# A nanobody against a RimJ/RimL family N-acetyltransferase

The target is a bacterial RimJ/RimL family protein N-acetyltransferase.

Target sequence: MKTHSHEIITESCRLYLRKLTLDDIPNLLKIFADPIAMQYYPNTLNMEETQAWIERVLNNYRLHNAGLWACHLKATDEFVGQCGLHFQKNIDGRDEVEVGYLFVRQFWHQGLATEAAKATMDYAREKLGFRRLISLIRPENLPSRRVAERNGMVPEKEIEFKGYKHIVYVSEIP

Starting nanobody, numbered sequentially rather than by an antibody scheme: QVQLVESGGGLVQVGGSLRLSCVVSGSISGIIVMGWYRQAPGKRREMVADILDEDFKPYAGSVKGRFTISRDNAKKTSYLQMNNVKPEDTGVYYCRLNSGRDYWGQGTQVTVSS

Co-folded model of the target and the binder:
Amino acid sequence: MKTHSHEIITESCRLYLRKLTLDDIPNLLKIFADPIAMQYYPNTLNMEETQAWIERVLNNYRLHNAGLWACHLKATDEFVGQCGLHFQKNIDGRDEVEVGYLFVRQFWHQGLATEAAKATMDYAREKLGFRRLISLIRPENLPSRRVAERNGMVPEKEIEFKGYKHIVYVSEIP
Amino acid sequence: QVQLVESGGGLVQVGGSLRLSCVVSGSISGIIVMGWYRQAPGKRREMVADILDEDFKPYAGSVKGRFTISRDNAKKTSYLQMNNVKPEDTGVYYCRLNSGRDYWGQGTQVTVSS
């Protein structure tokens, strides 16, 4: 249960995005403890690992004034996923701002990840001034690739990242 | 009201060094990103380097290891140190600043000659 008002970072037609807090551990465990939702990641995450994840995100807010955000349906106020920015260092020799998205399996196949990623990309460009954005997506992760492609990202190259082959999808304005 | 003024451009020999400066004048708060972009004749403008903070400084792959971006928040100034320059570094270099909207400088010419 939320106990106070949340600052809205950005929104879409159906979603609003807000900063994560440690109160989001149960929310994120709906994704991180689900082996189907985590099938393209090395492992599921337990409660301690989920807390560590949130703490890294909170540190990104402090350092970069941005990071990963909680996504909620406006209509029901339900937590549906996580979408936002990773600050990735040394991706094939270049520091990159990455758009990442992971949604609760119950809410898949409704276009919500595409919608959230678009809102995130627009916010990153218009409010934060990032003109180049990437997504790192395993080749076999077809649903995530479709989200990137629907948002106008194009594959640039393949790299090894955290022990797995990934496609670097890119959106860049001159 | 807000103006970005680049300086330090000019002619430089292949393998040489050059330092560009960009000074922000006017009243501005909440500077998020400062950066440098360049445009060669007949090509699109491309990012050279951005600086969000000391821990996050994206560089174009073609300049990584040769160019260094820095900023002095007290002076509202960014710098681009260009070392070991190559002919493909020739172009007009534009300072950029974002504080919730983009501001661009007028550009300064850098010409690398052999």
């Amino acid at each position: 249960m939320k106990t106070h008002s949340h600052e809205i970072i950005t929104e879409s037609c159906r979603l609003y995005l807000r900063k994560l807090t440690l109160d989001d551990i149960p929310n994120l465990l709906k994704i991180f403890a689900d082996p189907i939702a985590m099938q393209y990641y090395p492992n599921t995450l337990n409660m301690e690992e989920t807390q560590a994840w949130i703490e890294r995100v909170l540190n990104n807010y402090r350092l970069h004034n941005a990071g990963l955000w909680a996504c909620h349906l406006k209509a029901t106020d339900e937590f549906v996923g996580q979408c936002g920015l990773h600050f990735q260092k040394n991706i094939d020799g270049r520091d990159e701002v990455e758009v990442g998205y992971l949604f609760v399996r119950q809410f898949w196949h409704q276009g919500l990840a595409t919608e959230a990623a678009k809102a995130t990309m627009d916010y990153a460009r218009e409010k934060l001034g990032f003109r180049r954005l990437i997504s790192l997506i395993r080749p076999e992760n077809l649903p995530s690739r479709r989200v990137a492609e629907r948002n106008g990202m194009v594959p640039e190259k393949e790299i090894e990242f955290k022990g797995y082959k990934h496609i670097v999808y890119v959106s860049e304005i001159p | 009201q807000v103006q970005l003024v680049e300086s330090g451009g000019g002619l430089v020999q292949v393998g040489g060094s050059l330092r560009l400066s960009c000074v922000v004048s006017g009243s501005i708060s909440g500077i998020i990103v400062m950066g440098w972009y360049r445009q060669a004749p007949g090509k699109r403008r491309e990012m050279v380097a951005d600086i969000l903070d000391e821990d996050f400084k994206p560089y174009a792959g073609s300049v990584k290891g040769r160019f260094t971006i820095s900023r002095d928040n007290a002076k509202k100034t960014s710098y681009l140190q260009m070392n070991n320059v190559k002919p493909e570094d020739t172009g007009v270099y534009y300072c950029r600043l974002n504080s919730g909207r983009d501001y661009w400088g007028q550009g300064t010419q850098v010409t690398v000659s052999s």

All structures and binding outcomes here come from computation, not measurement.

## The CDR2 and CDR3 loops

What does L52->M/D55->L do to the starting nanobody? In CDR2, L52 rests against the target's H64 and F130, and D55 has a backbone hydrogen bond with target K89. The candidate underperforms in silico. It cannot be placed reliably on the target, so neither swap can be singled out.

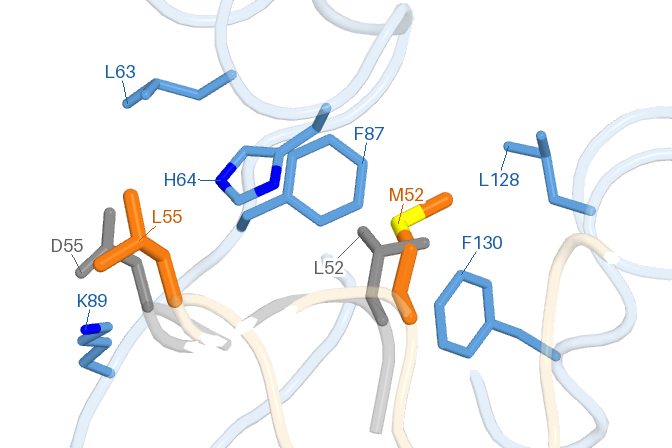
L52->M/D55->L near target H64, K89 and F130, with old side chains gray, new ones orange and target residues blue. Dashes in these pictures mark polar contacts in a single prediction; the text follows the consensus of the predictions, so the two can differ.

How does P58->I fare, replacing a proline that lies against target D95? The modelled interaction gets weaker, and the binding position becomes uncertain. Proline restricts the backbone, a restraint this version of CDR2 may need.

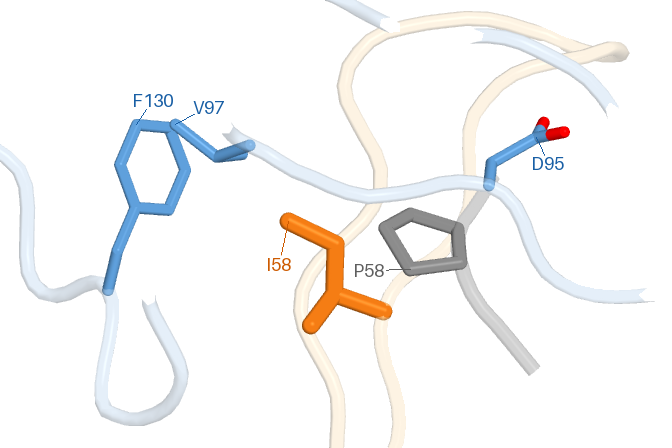
P58->I with target D95, V97 and F130.

What about K57->S/N98->Q? K57 grazes target D95, while N98, in CDR3, sits against target G129. The pair is computed to be unfavorable. No dependable complex emerges to explain why, and the starting design remains the baseline.

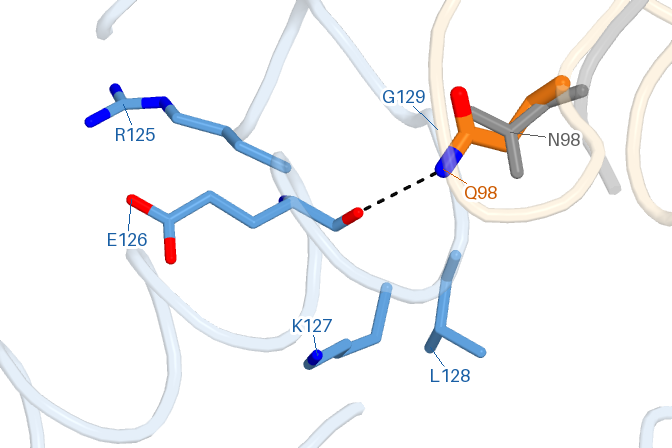
N98->Q beside target K127, L128 and G129.

And K57->N/N98->F, at the same two positions? This candidate outperforms the start by a wide margin in silico and becomes the baseline. N57 still only grazes D95, but F98 spreads across target K127, L128 and G129. Covering this helix end with a nonpolar ring plausibly helps, although the swaps are not separated here. The binder's V33, Y59 and K64 lose contacts with target F130, R94 and G93, respectively.

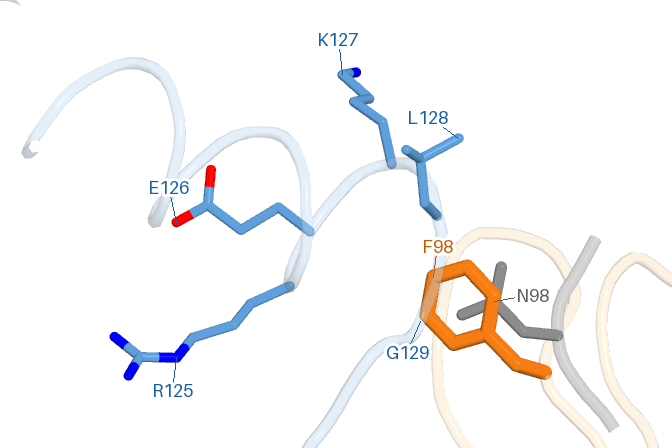
N98->F beside target K127, L128 and G129.

## CDR2 and the target's strands and loops

What does P58->I do on this baseline, where the proline still meets target D95? The modelled interaction gets stronger, and the swap is kept. I58 only brushes target D95, E96, V97 and R132. Elsewhere, the binder's I32, V33 and Y37 gain packing against target L128, F130 and P174, while its D53 loses a hydrogen bond to H64 and its K64 a salt bridge to D95. The benefit may come from a resettled interface, and evidently depends on the residues at 57, 98 or both.

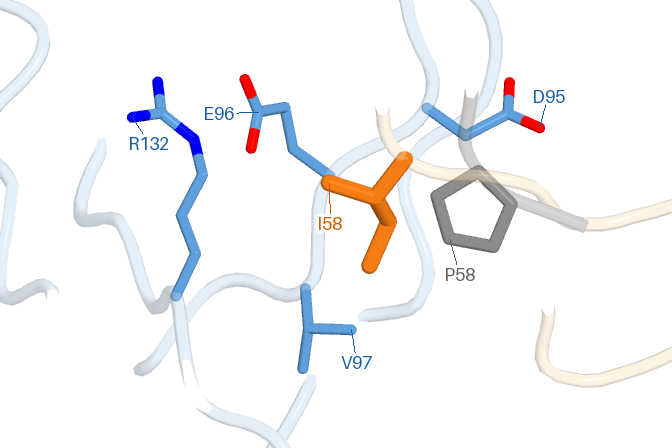
P58->I with target D95, E96, V97 and R132.

How does L52->V affect a position now touching target F87 and F130? It is computed to be strongly unfavorable. V52 reaches only F130, and a regained hydrogen bond from binder D53 to target H64 does not compensate. Valine is probably too short to span both rings.

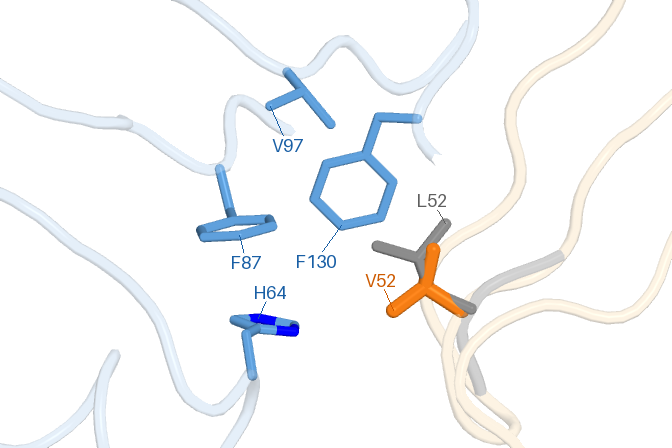
L52->V among target H64, F87, V97 and F130.

Does Y59->F matter, given that Y59 now has a backbone hydrogen bond with target R94? The modelled interaction is essentially unchanged, so the baseline stands. The bond survives, and the tyrosine hydroxyl appears dispensable.

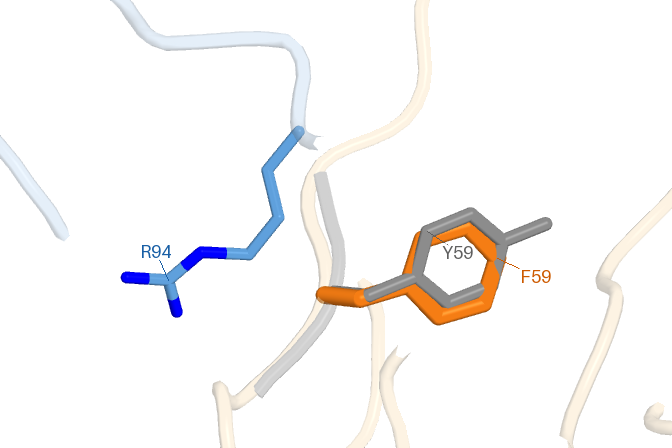
Y59->F near target R94.

What follows from D50->E/D55->Q? D50 skims target R131, and D55 has its backbone bond with target K89. The candidate badly underperforms in silico. E50 still skims R131, and Q55 keeps the bond while adding contact with target L63. Binder L52 shifts from F87 to H64, which D53 also bonds, while V33 and Y37 lose F130 and P174. The longer side chains may pull the nanobody away from useful nonpolar packing.

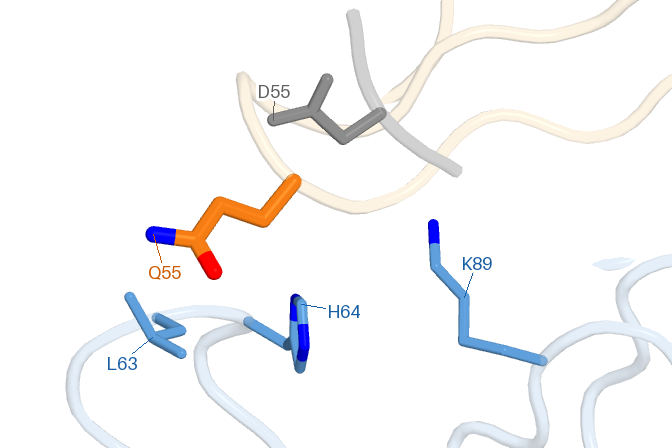
D55->Q with target L63, H64 and K89.

How does L52->F work out between target F87 and F130, both touched by the leucine? The modelled interaction gets weaker. F52 holds only F130, and although binder D53 bonds to H64, the packing of I32, V33 and Y37 is lost. With valine also falling short, leucine's shape seems to matter more than bulk.

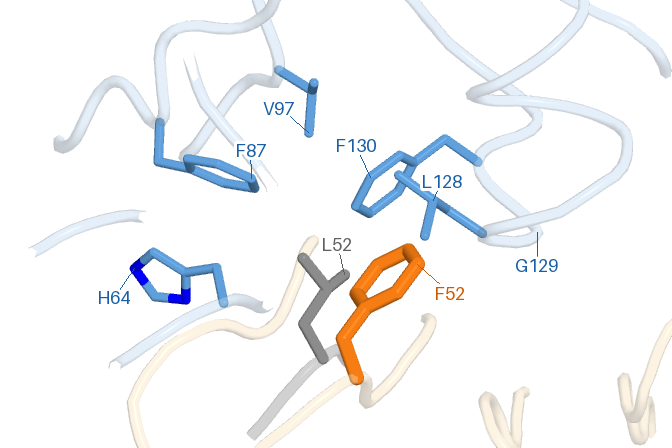
L52->F among target H64, F87, L128 and F130.

What comes of D50->G/Y59->S, which shrinks the residue skimming target R131 and the one bonded to R94? The pair is computed to be highly unfavorable. G50 makes no lasting contact, S59 keeps the backbone bond, and binder F56 loses target Q88. Removing a negative charge near R131 could be costly, but this candidate cannot isolate that effect.

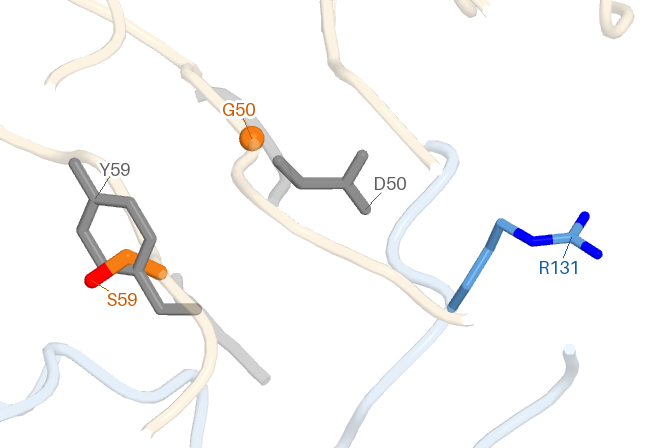
Y59->S/D50->G with target R131.

## The helix end and the loops around it

What is the effect of I32->Y/F98->N? I32, in CDR1, leans on target L128, and F98 covers target K127 through G129. The modelled interaction gets much weaker, with no trustworthy placement. Both swaps add polar groups around L128, which may spoil a nonpolar patch.

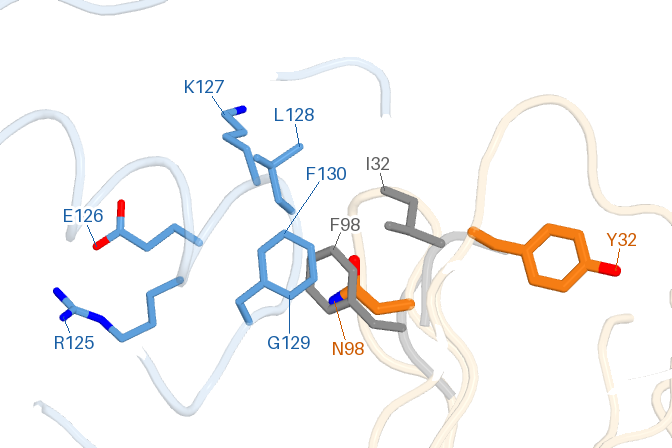
F98->N/I32->Y near target K127, L128, G129 and F130.

Where does I32->L/R96->D lead? I32 touches target L128, while R96 hydrogen-bonds to the backbone of target G129 and lies against R131 despite their like charges. In silico, the candidate underperforms severely, and its position is unresolved. Aspartate might seem a better partner for R131, but it lacks arginine's reach and hydrogen-bond donors. That is a plausible cause, though L32 may contribute.

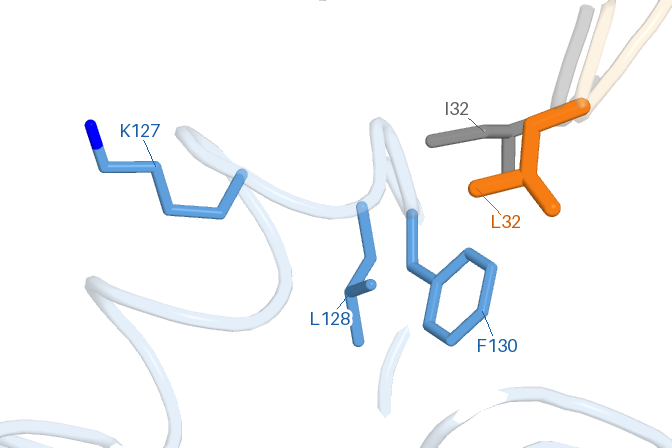
I32->L near target K127, L128 and F130, with the variant laid onto the earlier design's pose.

What happens with Y59->G, removing the side chain from the residue bonded to target R94? This swap is computed to be favorable and joins the baseline. The backbone bond needs no side chain and persists, while binder F56 loses target Q88. These contacts do not explain the gain, which might reflect added backbone freedom. The result also casts suspicion on D50->G in the earlier pair, although serine at 59 is never tested alone.

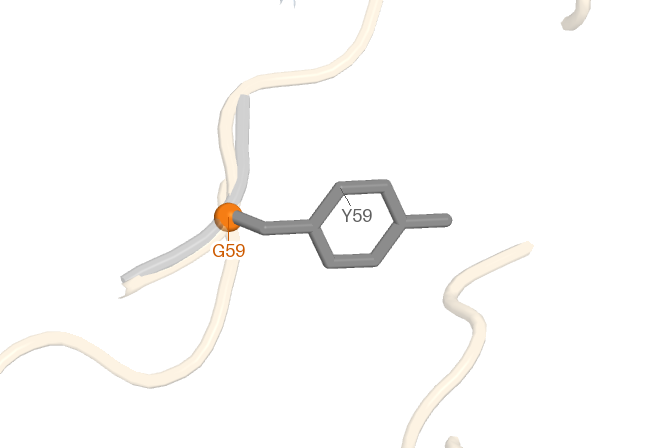
Y59->G, with no target residue close enough to be drawn.

How does the nanobody respond to V33->A/D55->Y? V33 contacts target F130, and D55 has the backbone bond with target K89. The modelled interaction gets far weaker, and no reliable arrangement is found. Alanine may leave a gap at F130, or tyrosine may crowd the K89 loop.

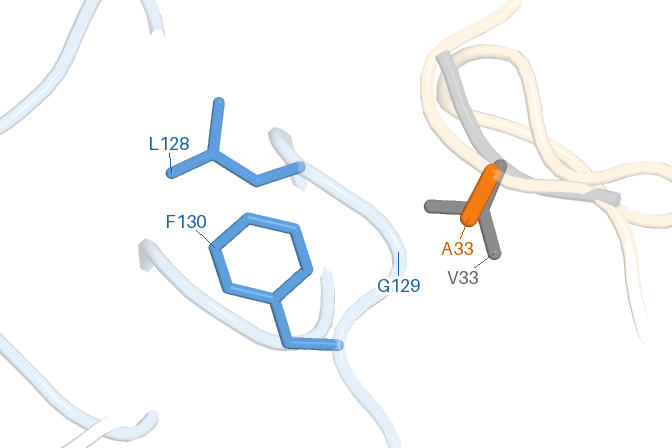
V33->A near target L128, G129 and F130, with the variant laid onto the earlier design's pose.

What about V33->F/F98->V, which enlarges the residue on target F130 and shrinks the one over K127 through G129? The candidate underperforms heavily in silico and has no convincing placement. Crowding at 33 and lost coverage at 98 are both possible causes.

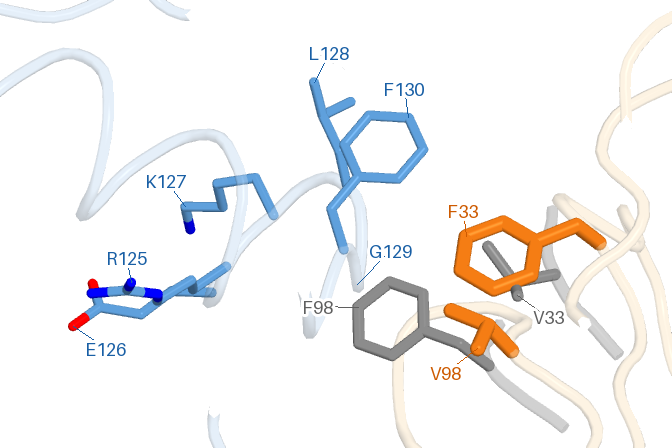
F98->V/V33->F near target K127, L128, G129 and F130.

## Contacts at target D95, L128 and H64

Does N57->S alter things, with N57 now making a backbone hydrogen bond to target D95? The swap is computed to be about neutral and is not adopted. S57 keeps the bond, so either small polar residue seems to serve. This suggests that position 98 made the difference between the earlier K57->S/N98->Q and K57->N/N98->F candidates.

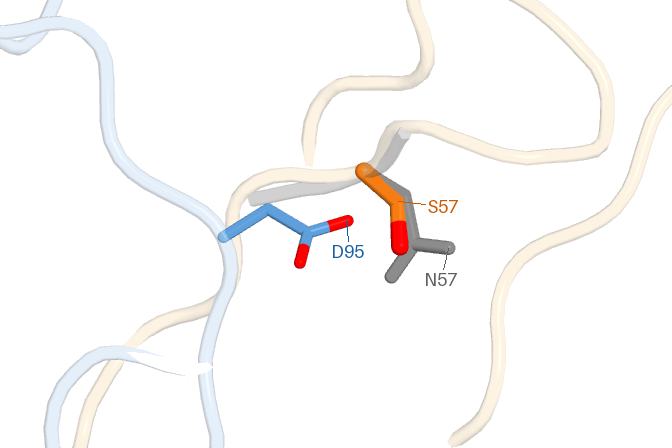
N57->S beside target D95.

How does F98->M compare, replacing the ring that covers target K127, L128 and G129? The modelled interaction gets weaker. Methionine touches the same residues, so the list of partners gives no explanation. A flat, rigid ring may cover them better than a flexible chain.

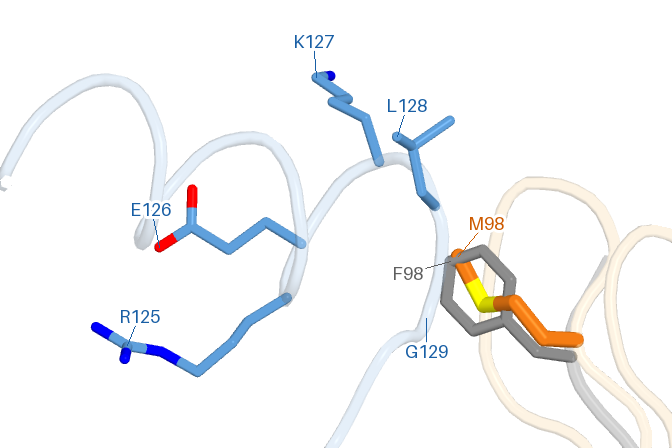
F98->M beside target K127, L128 and G129.

What does D53->H do where the aspartate hardly reaches target H64? It performs about level with the baseline in silico and is not kept. H53 both packs against H64 and hydrogen-bonds to it, but this added contact brings no clear predicted gain.

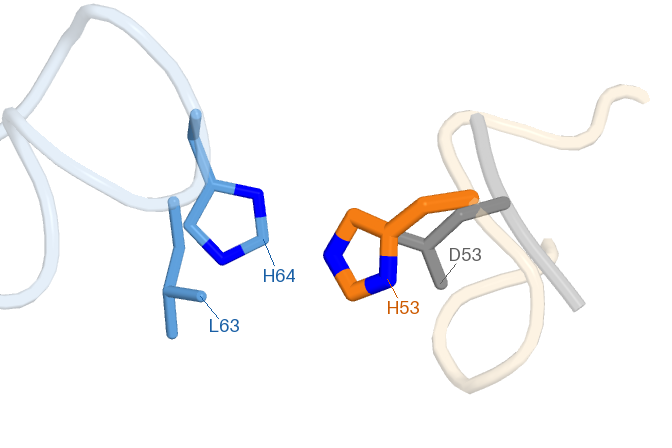
D53->H beside target L63 and H64.

## What the target asks of a binder

The best design carries K57->N/P58->I/Y59->G/N98->F. It far outperforms the start in silico, and its interface is predicted with confidence.

Its sequence: QVQLVESGGGLVQVGGSLRLSCVVSGSISGIIVMGWYRQAPGKRREMVADILDEDFNIGAGSVKGRFTISRDNAKKTSYLQMNNVKPEDTGVYYCRLFSGRDYWGQGTQVTVSS

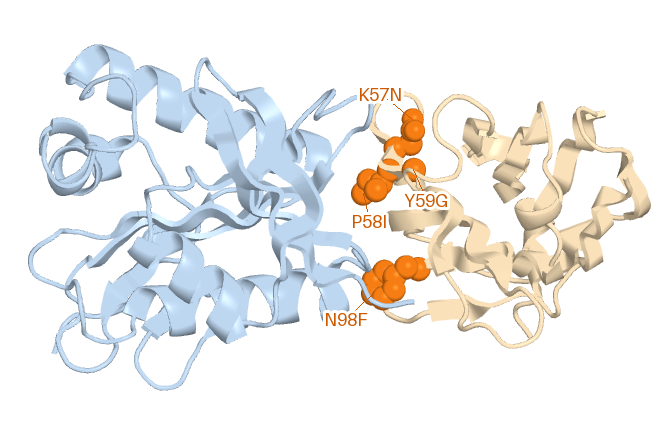
The whole final complex, with the target pale blue, the binder pale orange and side chains that differ from the start as orange spheres.

The predictions favor nonpolar side chains of matching shape on the target's K127 to F130 stretch and F87. On the binder, that means phenylalanine at 98 and leucine at 52, supported by I32 and V33. Binder F56, never varied, lies against target F87, K89 and D95 to V97.

Around target R131, the favored design keeps a salt bridge from D102, packing from Y37, M47 and W104, and R96 with its bond to the G129 backbone. Along the target's K89 to D95 loop, binder positions 55, 57 and 59 make backbone hydrogen bonds. A small polar residue suits 57 and glycine suits 59, while isoleucine helps at 58 only once N57 and F98 are present.

The predictions argue against valine or phenylalanine at 52, methionine at 98, and trading nonpolar packing for contact with target H64. Changes at binder 32, 33, 50, 55 and 96 also call for caution, though they fare poorly in paired swaps that leave their individual roles uncertain.